A nanobody against a Sen15 domain protein

The target is a tRNA-splicing endonuclease subunit Sen15 domain-containing protein from Agaricomycetes.

Target sequence: MEAHATYPALAPFLPKYSPAAQGAAFQTYNDLLLSQRWADLQVRDLPACARCAFDGVPLNSGDNARATVVPCSLAETISLEWLDKAFEGVGRPERLYLAIVSDDSSVVYYKLTSGINKPPV

Starting nanobody, numbered sequentially rather than by an antibody scheme: QLQLQESGPGLVKPSETLSLTCTVSGGSVSSGHQIWGWIRQPPGKGLEWIGHILAIGIPDYNPSLENRVTISVDTSKNQFSLKLSSVTAADTAVYYCARVKQDIPGRPRILVRGQGTLVTVSS

Structure prediction before any mutation:
Amino acid sequence: MEAHATYPALAPFLPKYSPAAQGAAFQTYNDLLLSQRWADLQVRDLPACARCAFDGVPLNSGDNARATVVPCSLAETISLEWLDKAFEGVGRPERLYLAIVSDDSSVVYYKLTSGINKPPV
Amino acid sequence: QLQLQESGPGLVKPSETLSLTCTVSGGSVSSGHQIWGWIRQPPGKGLEWIGHILAIGIPDYNPSLENRVTISVDTSKNQFSLKLSSVTAADTAVYYCARVKQDIPGRPRILVRGQGTLVTVSS
Repeated sequence: MEAHATYPALAPFLPKYSPAAQGAAFQTYNDLLLSQRWADLQVRDLPACARCAFDGVPLNSGDNARATVVPCSLAETISLEWLDKAFEGVGRPERLYLAIVSDDSSVVYYKLTSGINKPPV
Repeated sequence: QLQLQESGPGLVKPSETLSLTCTVSGGSVSSGHQIWGWIRQPPGKGLEWIGHILAIGIPDYNPSLENRVTISVDTSKNQFSLKLSSVTAADTAVYYCARVKQDIPGRPRILVRGQGTLVTVSS
């Protein structure tokens, strides 16, 4: 990974984790900072999911409420157990998003609500 | 290019399960970052989100419906489906399937929508 304006914030976290988690974190951080224009973007550790996560103030939120984003690669296996660990590891925020990073470095977001459980069977 | 078509019974009896299928053409339902959704519009009312599903199988449901709704993906048929259990007359609506984009922040936004299908809950 090249040195970049966003790398100092990620540097304490990335060496601990897999290349897939590193790539997902980098692409998500870049998207939140440069494309989505979040303010006060902070990086936090999420060791239960072997990655870092992000916390910040979304552009035009209106209420300055913070939101949390957990990055993952499309190549990784995601289970409901993994999502629960992610939720717990970031403190069960009211605004949690999963960022899914593809091979082409595109980022797609998916909002996770506090009620995300298995569908009725 | 991408096209969505709802199918299923137009009439459902109270207390039974409403079951609809959306057939996707011009694209793959299993593309892992796609979000597929169901929306309805009761007569004379605005649109209501029912829920959506990330193509890898992670659903998110409207809290008012979550104990009655199941959305699933069938990659072999290139389809996704809606089941809504224990229906009443209040569930009479035009039902639409959709391809969805999640804004951050914000609510889901429809990129592509089907033509809609009327489902009437009646004895």

All structures and effects on binding described here are computed predictions, and none has been tested by experiment.

The first candidate carries Q102E, in the binder's CDR3 loop. Once this variant is adopted, the binder is predicted to bind the target more tightly. Glutamine lies against target Y97, Y109 and Y110, whereas glutamate keeps only Y109 and forms a hydrogen bond with it, backbone to backbone. The binder shifts: its K101 meets target V108 and its D103 and P105 reach target Q36, while its I104 leaves target Q36, W38 and Y97. Since the new bond uses no side-chain atoms, glutamate probably helps indirectly, by favoring a loop position alongside the target strand. Q102E enters the working design.

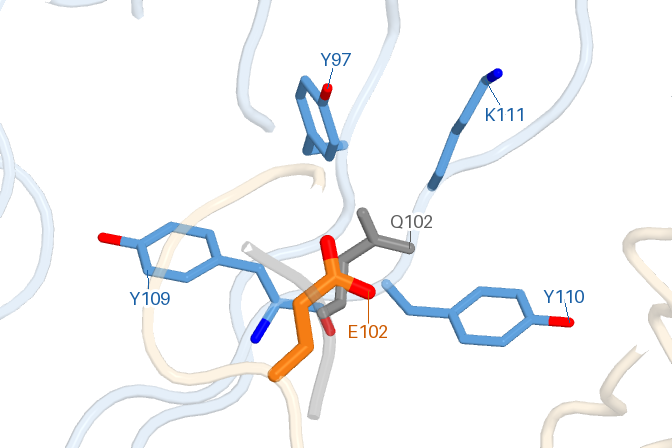
Binder mutation Q102E beside target Y97, Y109, Y110 and K111, with the old side chain in gray, the new one in orange and target residues in blue. Dashes in these pictures mark polar contacts in a single prediction; the text counts only contacts that most of the models share.

The next candidate adds H52M, in CDR2. Assuming the binder acquires this mutation, the complex is expected to be more stable. Both side chains rest against target Y110, but with methionine the position also gains a backbone-mediated hydrogen bond to that residue. A flexible, unbranched chain may settle beside the tyrosine more easily than a rigid imidazole ring. The working design becomes H52M/Q102E.

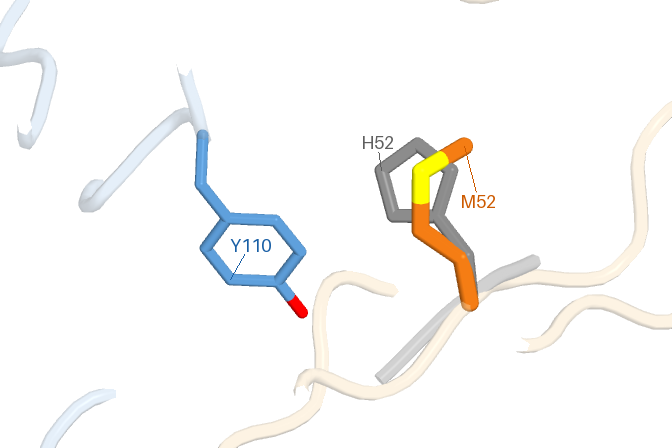
Binder mutation H52M beside target Y110.

P59A changes another CDR2 residue, and its predicted effect is to weaken binding. Proline only grazes target Y110, and alanine has similarly marginal contact with Y110 and T113, so the contacts do not explain the loss. Proline restricts the backbone and may help hold its neighbors in place. The working design keeps P59.

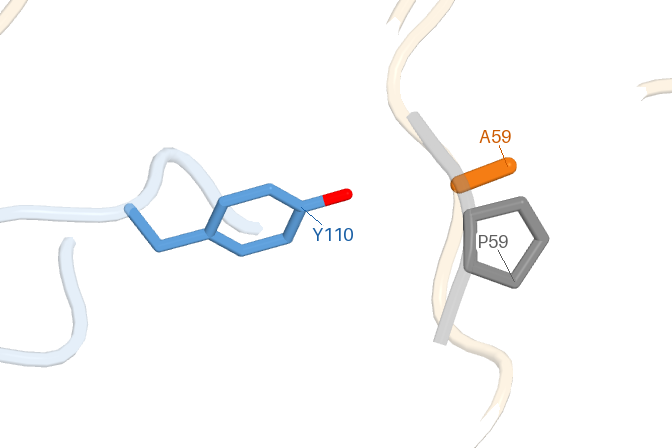
Binder mutation P59A with target Y110.

With L54I, also in CDR2, the binder is predicted to hold the target much more loosely. Isoleucine still touches target Y110 but lacks the backbone hydrogen bond seen with leucine. The binder moves, and Y110 also loses its packing with binder M52 and its hydrogen bond with binder D60. New contacts from binder L47, W49 and P108 to target V121, P119 and N117, respectively, apparently do not compensate. The two side chains are isomers, which points to shape as the cause: isoleucine branches closer to the backbone. L54 stays.

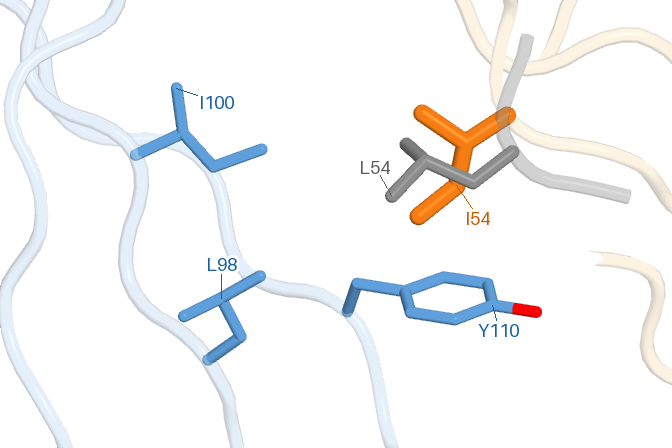
Binder mutation L54I among target L98, I100 and Y110.

Assuming the binder acquires L54Y instead, the modeled complex is much less stable. Leucine lies against target Y110 and hydrogen-bonds to it, but the tyrosine variant cannot be placed reliably on the target, so its contacts are unknown. A large ring with a polar tip may simply not fit where leucine does. The working design is unchanged.

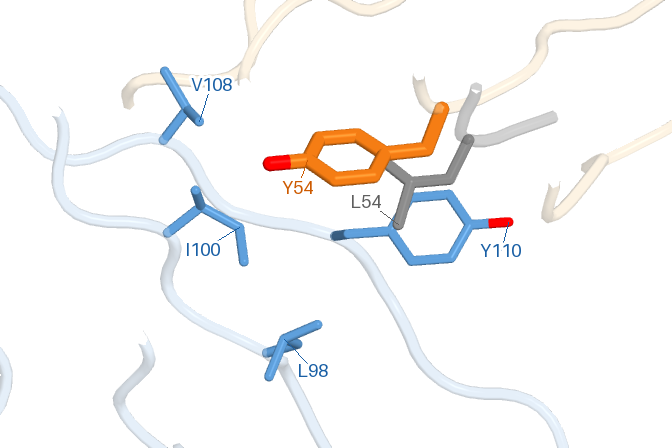
Binder mutation L54Y with target L98, I100, V108 and Y110.

What M52V does to predicted binding is weaken it. Valine retains contact with target Y110, but the backbone hydrogen bond disappears and the binder shifts. Histidine also lacks this bond, which suggests that methionine's reach and flexibility matter more here than hydrophobicity alone. M52 is retained.

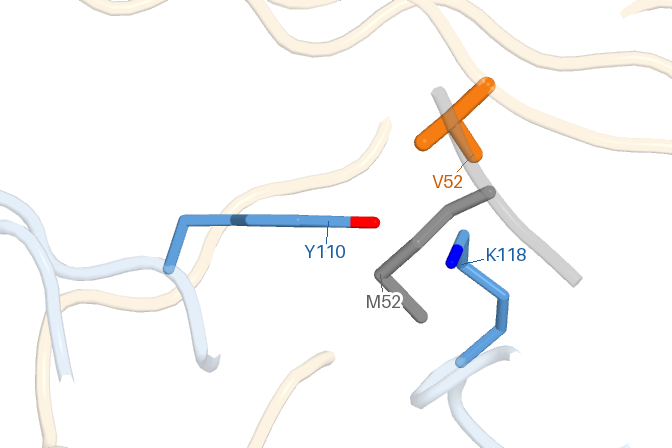
Binder mutation M52V near target Y110 and K118.

The next candidate, E102Q, restores the starting residue in CDR3. Once this variant is adopted, the binder is expected to bind far more loosely. Glutamine touches target Y97 and Y109 but does not pair with the Y109 backbone. Elsewhere, binder L54 loses its hydrogen bond to target Y110, binder I58 leaves target L80, and binder K101 leaves target V108. Position 102 thus seems to influence how CDR2 is seated as well as its own loop. The working design keeps glutamate.

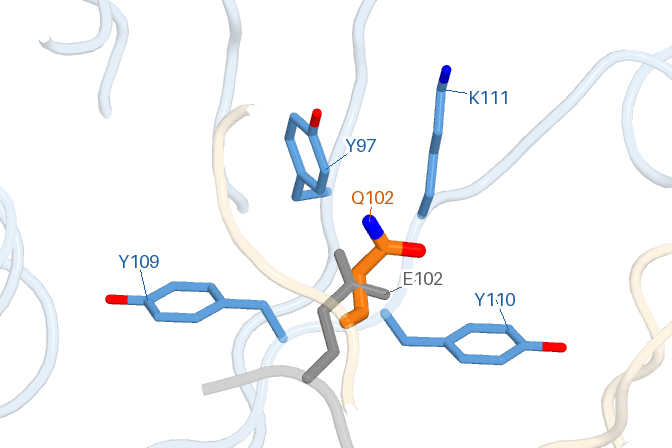
Binder mutation E102Q beside target Y97, Y109, Y110 and K111.

If the binder acquires I35L, in CDR1, the complex is predicted to be much less stable. Either residue contacts target Y110, but with leucine present, binder M52 no longer lies against that tyrosine. Moving the side-chain branch may disturb the fit of the binder residues around the ring, although this modest change in contacts does not account for so large an effect. I35 stays.

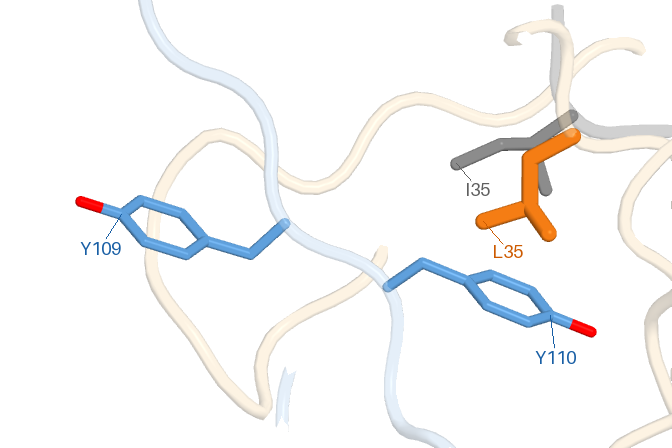
Binder mutation I35L beside target Y109 and Y110.

I58F, in CDR2, leaves computed binding about as it is. Phenylalanine preserves isoleucine's contacts with the target's helical L80 and L83, along with the backbone hydrogen bond to target Y110. It also reaches target L112, and binder I56 picks up target S79. This hydrophobic patch appears to have room for a ring, but the added contact brings no clear benefit. The working design keeps I58.

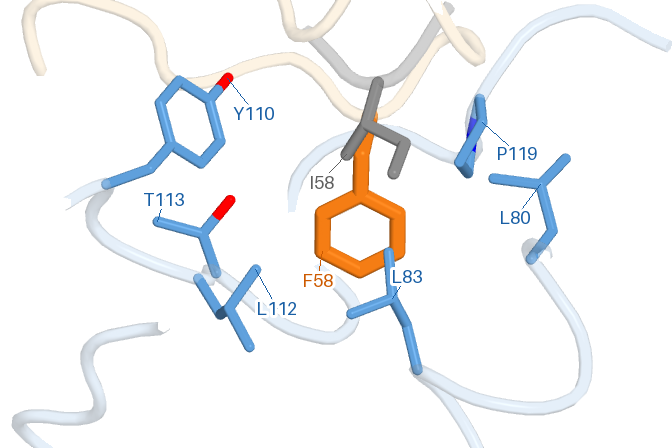
Binder mutation I58F among target L80, L83, Y110, L112, T113 and P119.

Once G106Q is introduced into CDR3, the binder is predicted to bind much more loosely. Glycine scarcely reaches target Y97, while glutamine lies against it and forms a hydrogen bond, so the contacts alone would suggest the opposite result. Glycine can adopt backbone angles that are costly for other residues, and the loop may depend on that freedom. The mutation is not carried forward.

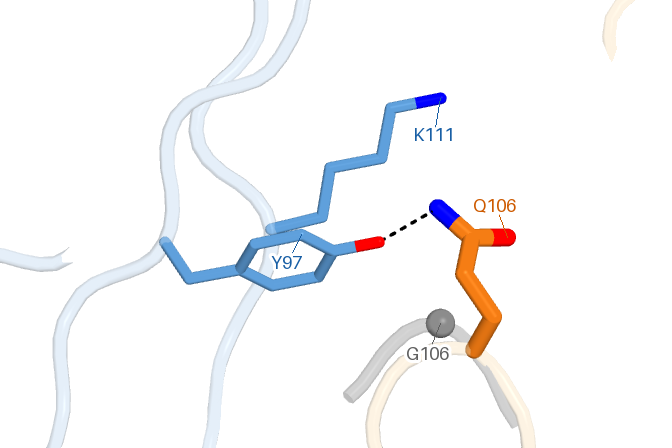
Binder mutation G106Q near target Y97 and K111.

Assuming the binder acquires H33N, in CDR1, the complex is expected to be more stable. Histidine sits against target L74, I100 and V108. The smaller asparagine keeps L74 and I100, gives up V108 and makes a hydrogen bond to target S102. An amide suits a serine hydroxyl at the edge of a nonpolar patch, and this bond plausibly outweighs the losses, which include the packing of binder M52 against target Y110. The working design becomes H33N/H52M/Q102E.

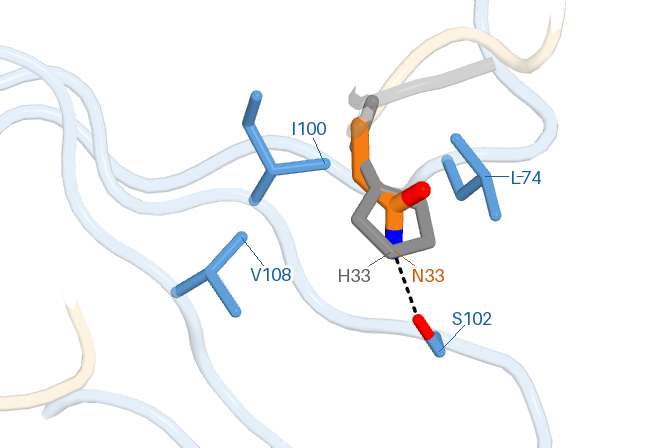
Binder mutation H33N among target L74, I100, S102 and V108.

What G106V does to the predicted binding of this working design is weaken it greatly. Glycine makes only glancing contact with target Y97, and the valine variant yields no trustworthy arrangement of the complex to compare. With both a polar and a branched nonpolar replacement faring badly, a need for glycine's small size or flexibility is the simplest inference. G106 stays.

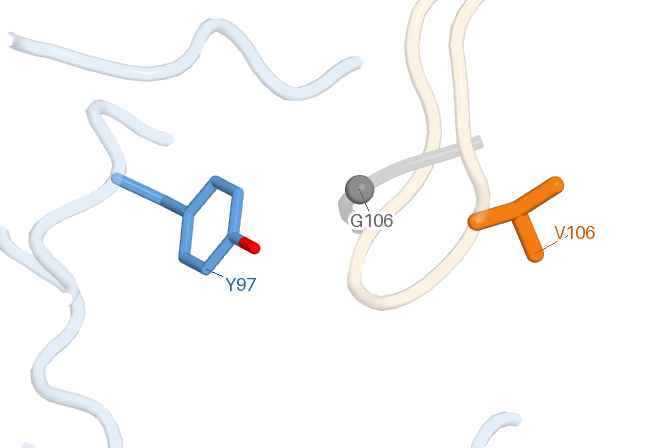
Binder mutation G106V, laid onto the earlier design's pose, near target Y97.

E102Q is now tried with N33 present. Once this variant is adopted, the modeled binder holds the target far more loosely. Glutamine again touches target Y97 and Y109 without the backbone pairing. The binder shifts, and its I104 returns to target Q36, W38 and Y97, as in the starting design. Meanwhile binder N33 leaves target L74, and binder L54 and D103 lose their hydrogen bonds to target Y110 and Q36, respectively. N33 evidently does not make the glutamate dispensable, and E102 is kept.

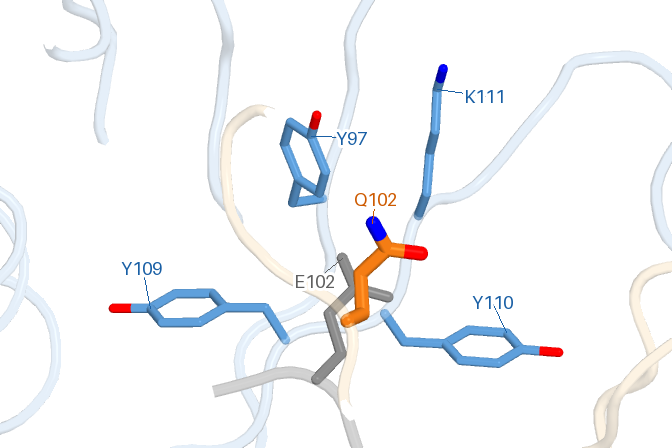
Binder mutation E102Q in the N33 background, with target Y97, Y109, Y110 and K111.

Should the binder acquire E102L, the complex is predicted to be much less stable. Glutamate both touches target Y109 and pairs with its backbone, whereas the leucine variant has no dependable placement. Although the nearby tyrosines offer nonpolar surface, a hydrophobic side chain seems unable to support the same loop arrangement. The working design is unchanged.

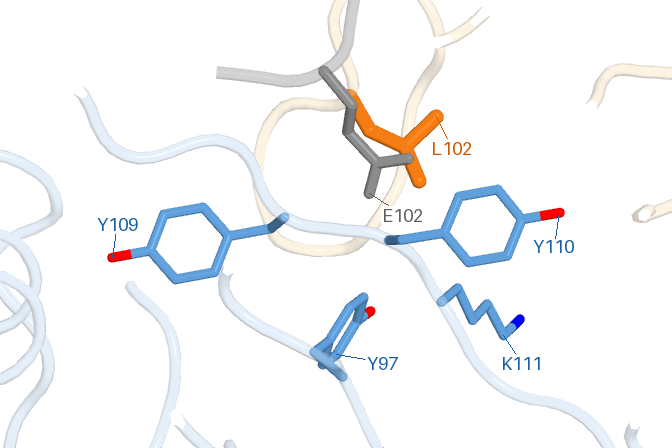
Binder mutation E102L with target Y97, Y109, Y110 and K111.

E102Y puts an aromatic ring at the same position, and its computed effect is to weaken binding greatly. The binder's position is again too uncertain to show what replaces glutamate's contacts with target Y109. Amide, aliphatic and aromatic side chains all fall well short, which suggests that the negative charge matters. Attraction to nearby target K111 is one possibility, though no salt bridge is identified. E102 stays.

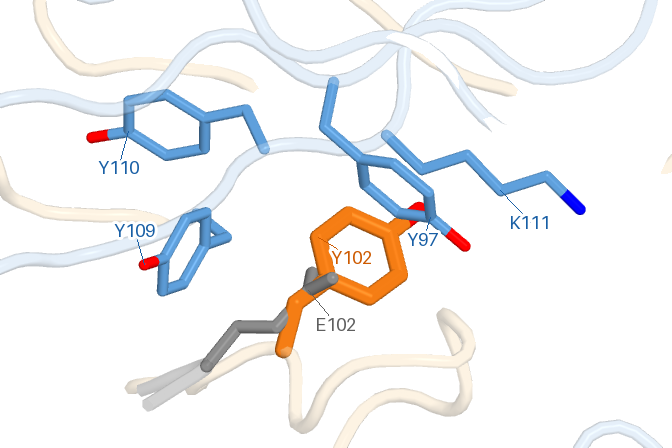
Binder mutation E102Y with target Y97, Y109, Y110 and K111.

The best design overall is H33N/H52M/Q102E. It is predicted to bind far better than the starting nanobody, and its interface is modeled with moderate confidence.

Final sequence: QLQLQESGPGLVKPSETLSLTCTVSGGSVSSGNQIWGWIRQPPGKGLEWIGMILAIGIPDYNPSLENRVTISVDTSKNQFSLKLSSVTAADTAVYYCARVKEDIPGRPRILVRGQGTLVTVSS

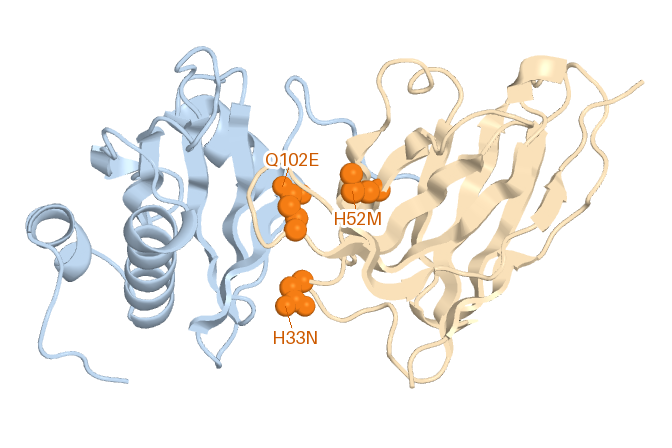
The whole final complex, with the target in pale blue, the binder in pale orange and the side chains of H33N/H52M/Q102E as orange spheres.

The predictions favor a binder that fits closely along the target strand bearing Y109 and Y110. Binder I35, L54 and I58 pack around target Y110, and binder L54, I58 and D60 make backbone-mediated hydrogen bonds with it. Shape matters in this cluster, with isoleucine preferred at 35, leucine at 54 and flexible methionine at 52, even though its packing on Y110 does not persist in the final model. Binder I56 and I58 cover target I78 and L83, and position 58 accepts either isoleucine or phenylalanine. Polar residues are favored at binder position 33, where asparagine reaches target S102, and at 102, where glutamate accompanies backbone pairing with target Y109. Further along CDR3, D103 hydrogen-bonds to target Q36 and P105 rests among target Q36, W38, Y97 and Y109.

The predictions disfavor neutral replacements for binder E102, exchanges of leucine and isoleucine at 35 or 54, tyrosine at 54 and valine at 52. They also favor keeping binder P59 and G106, which hardly contact the target but probably shape the loops that do.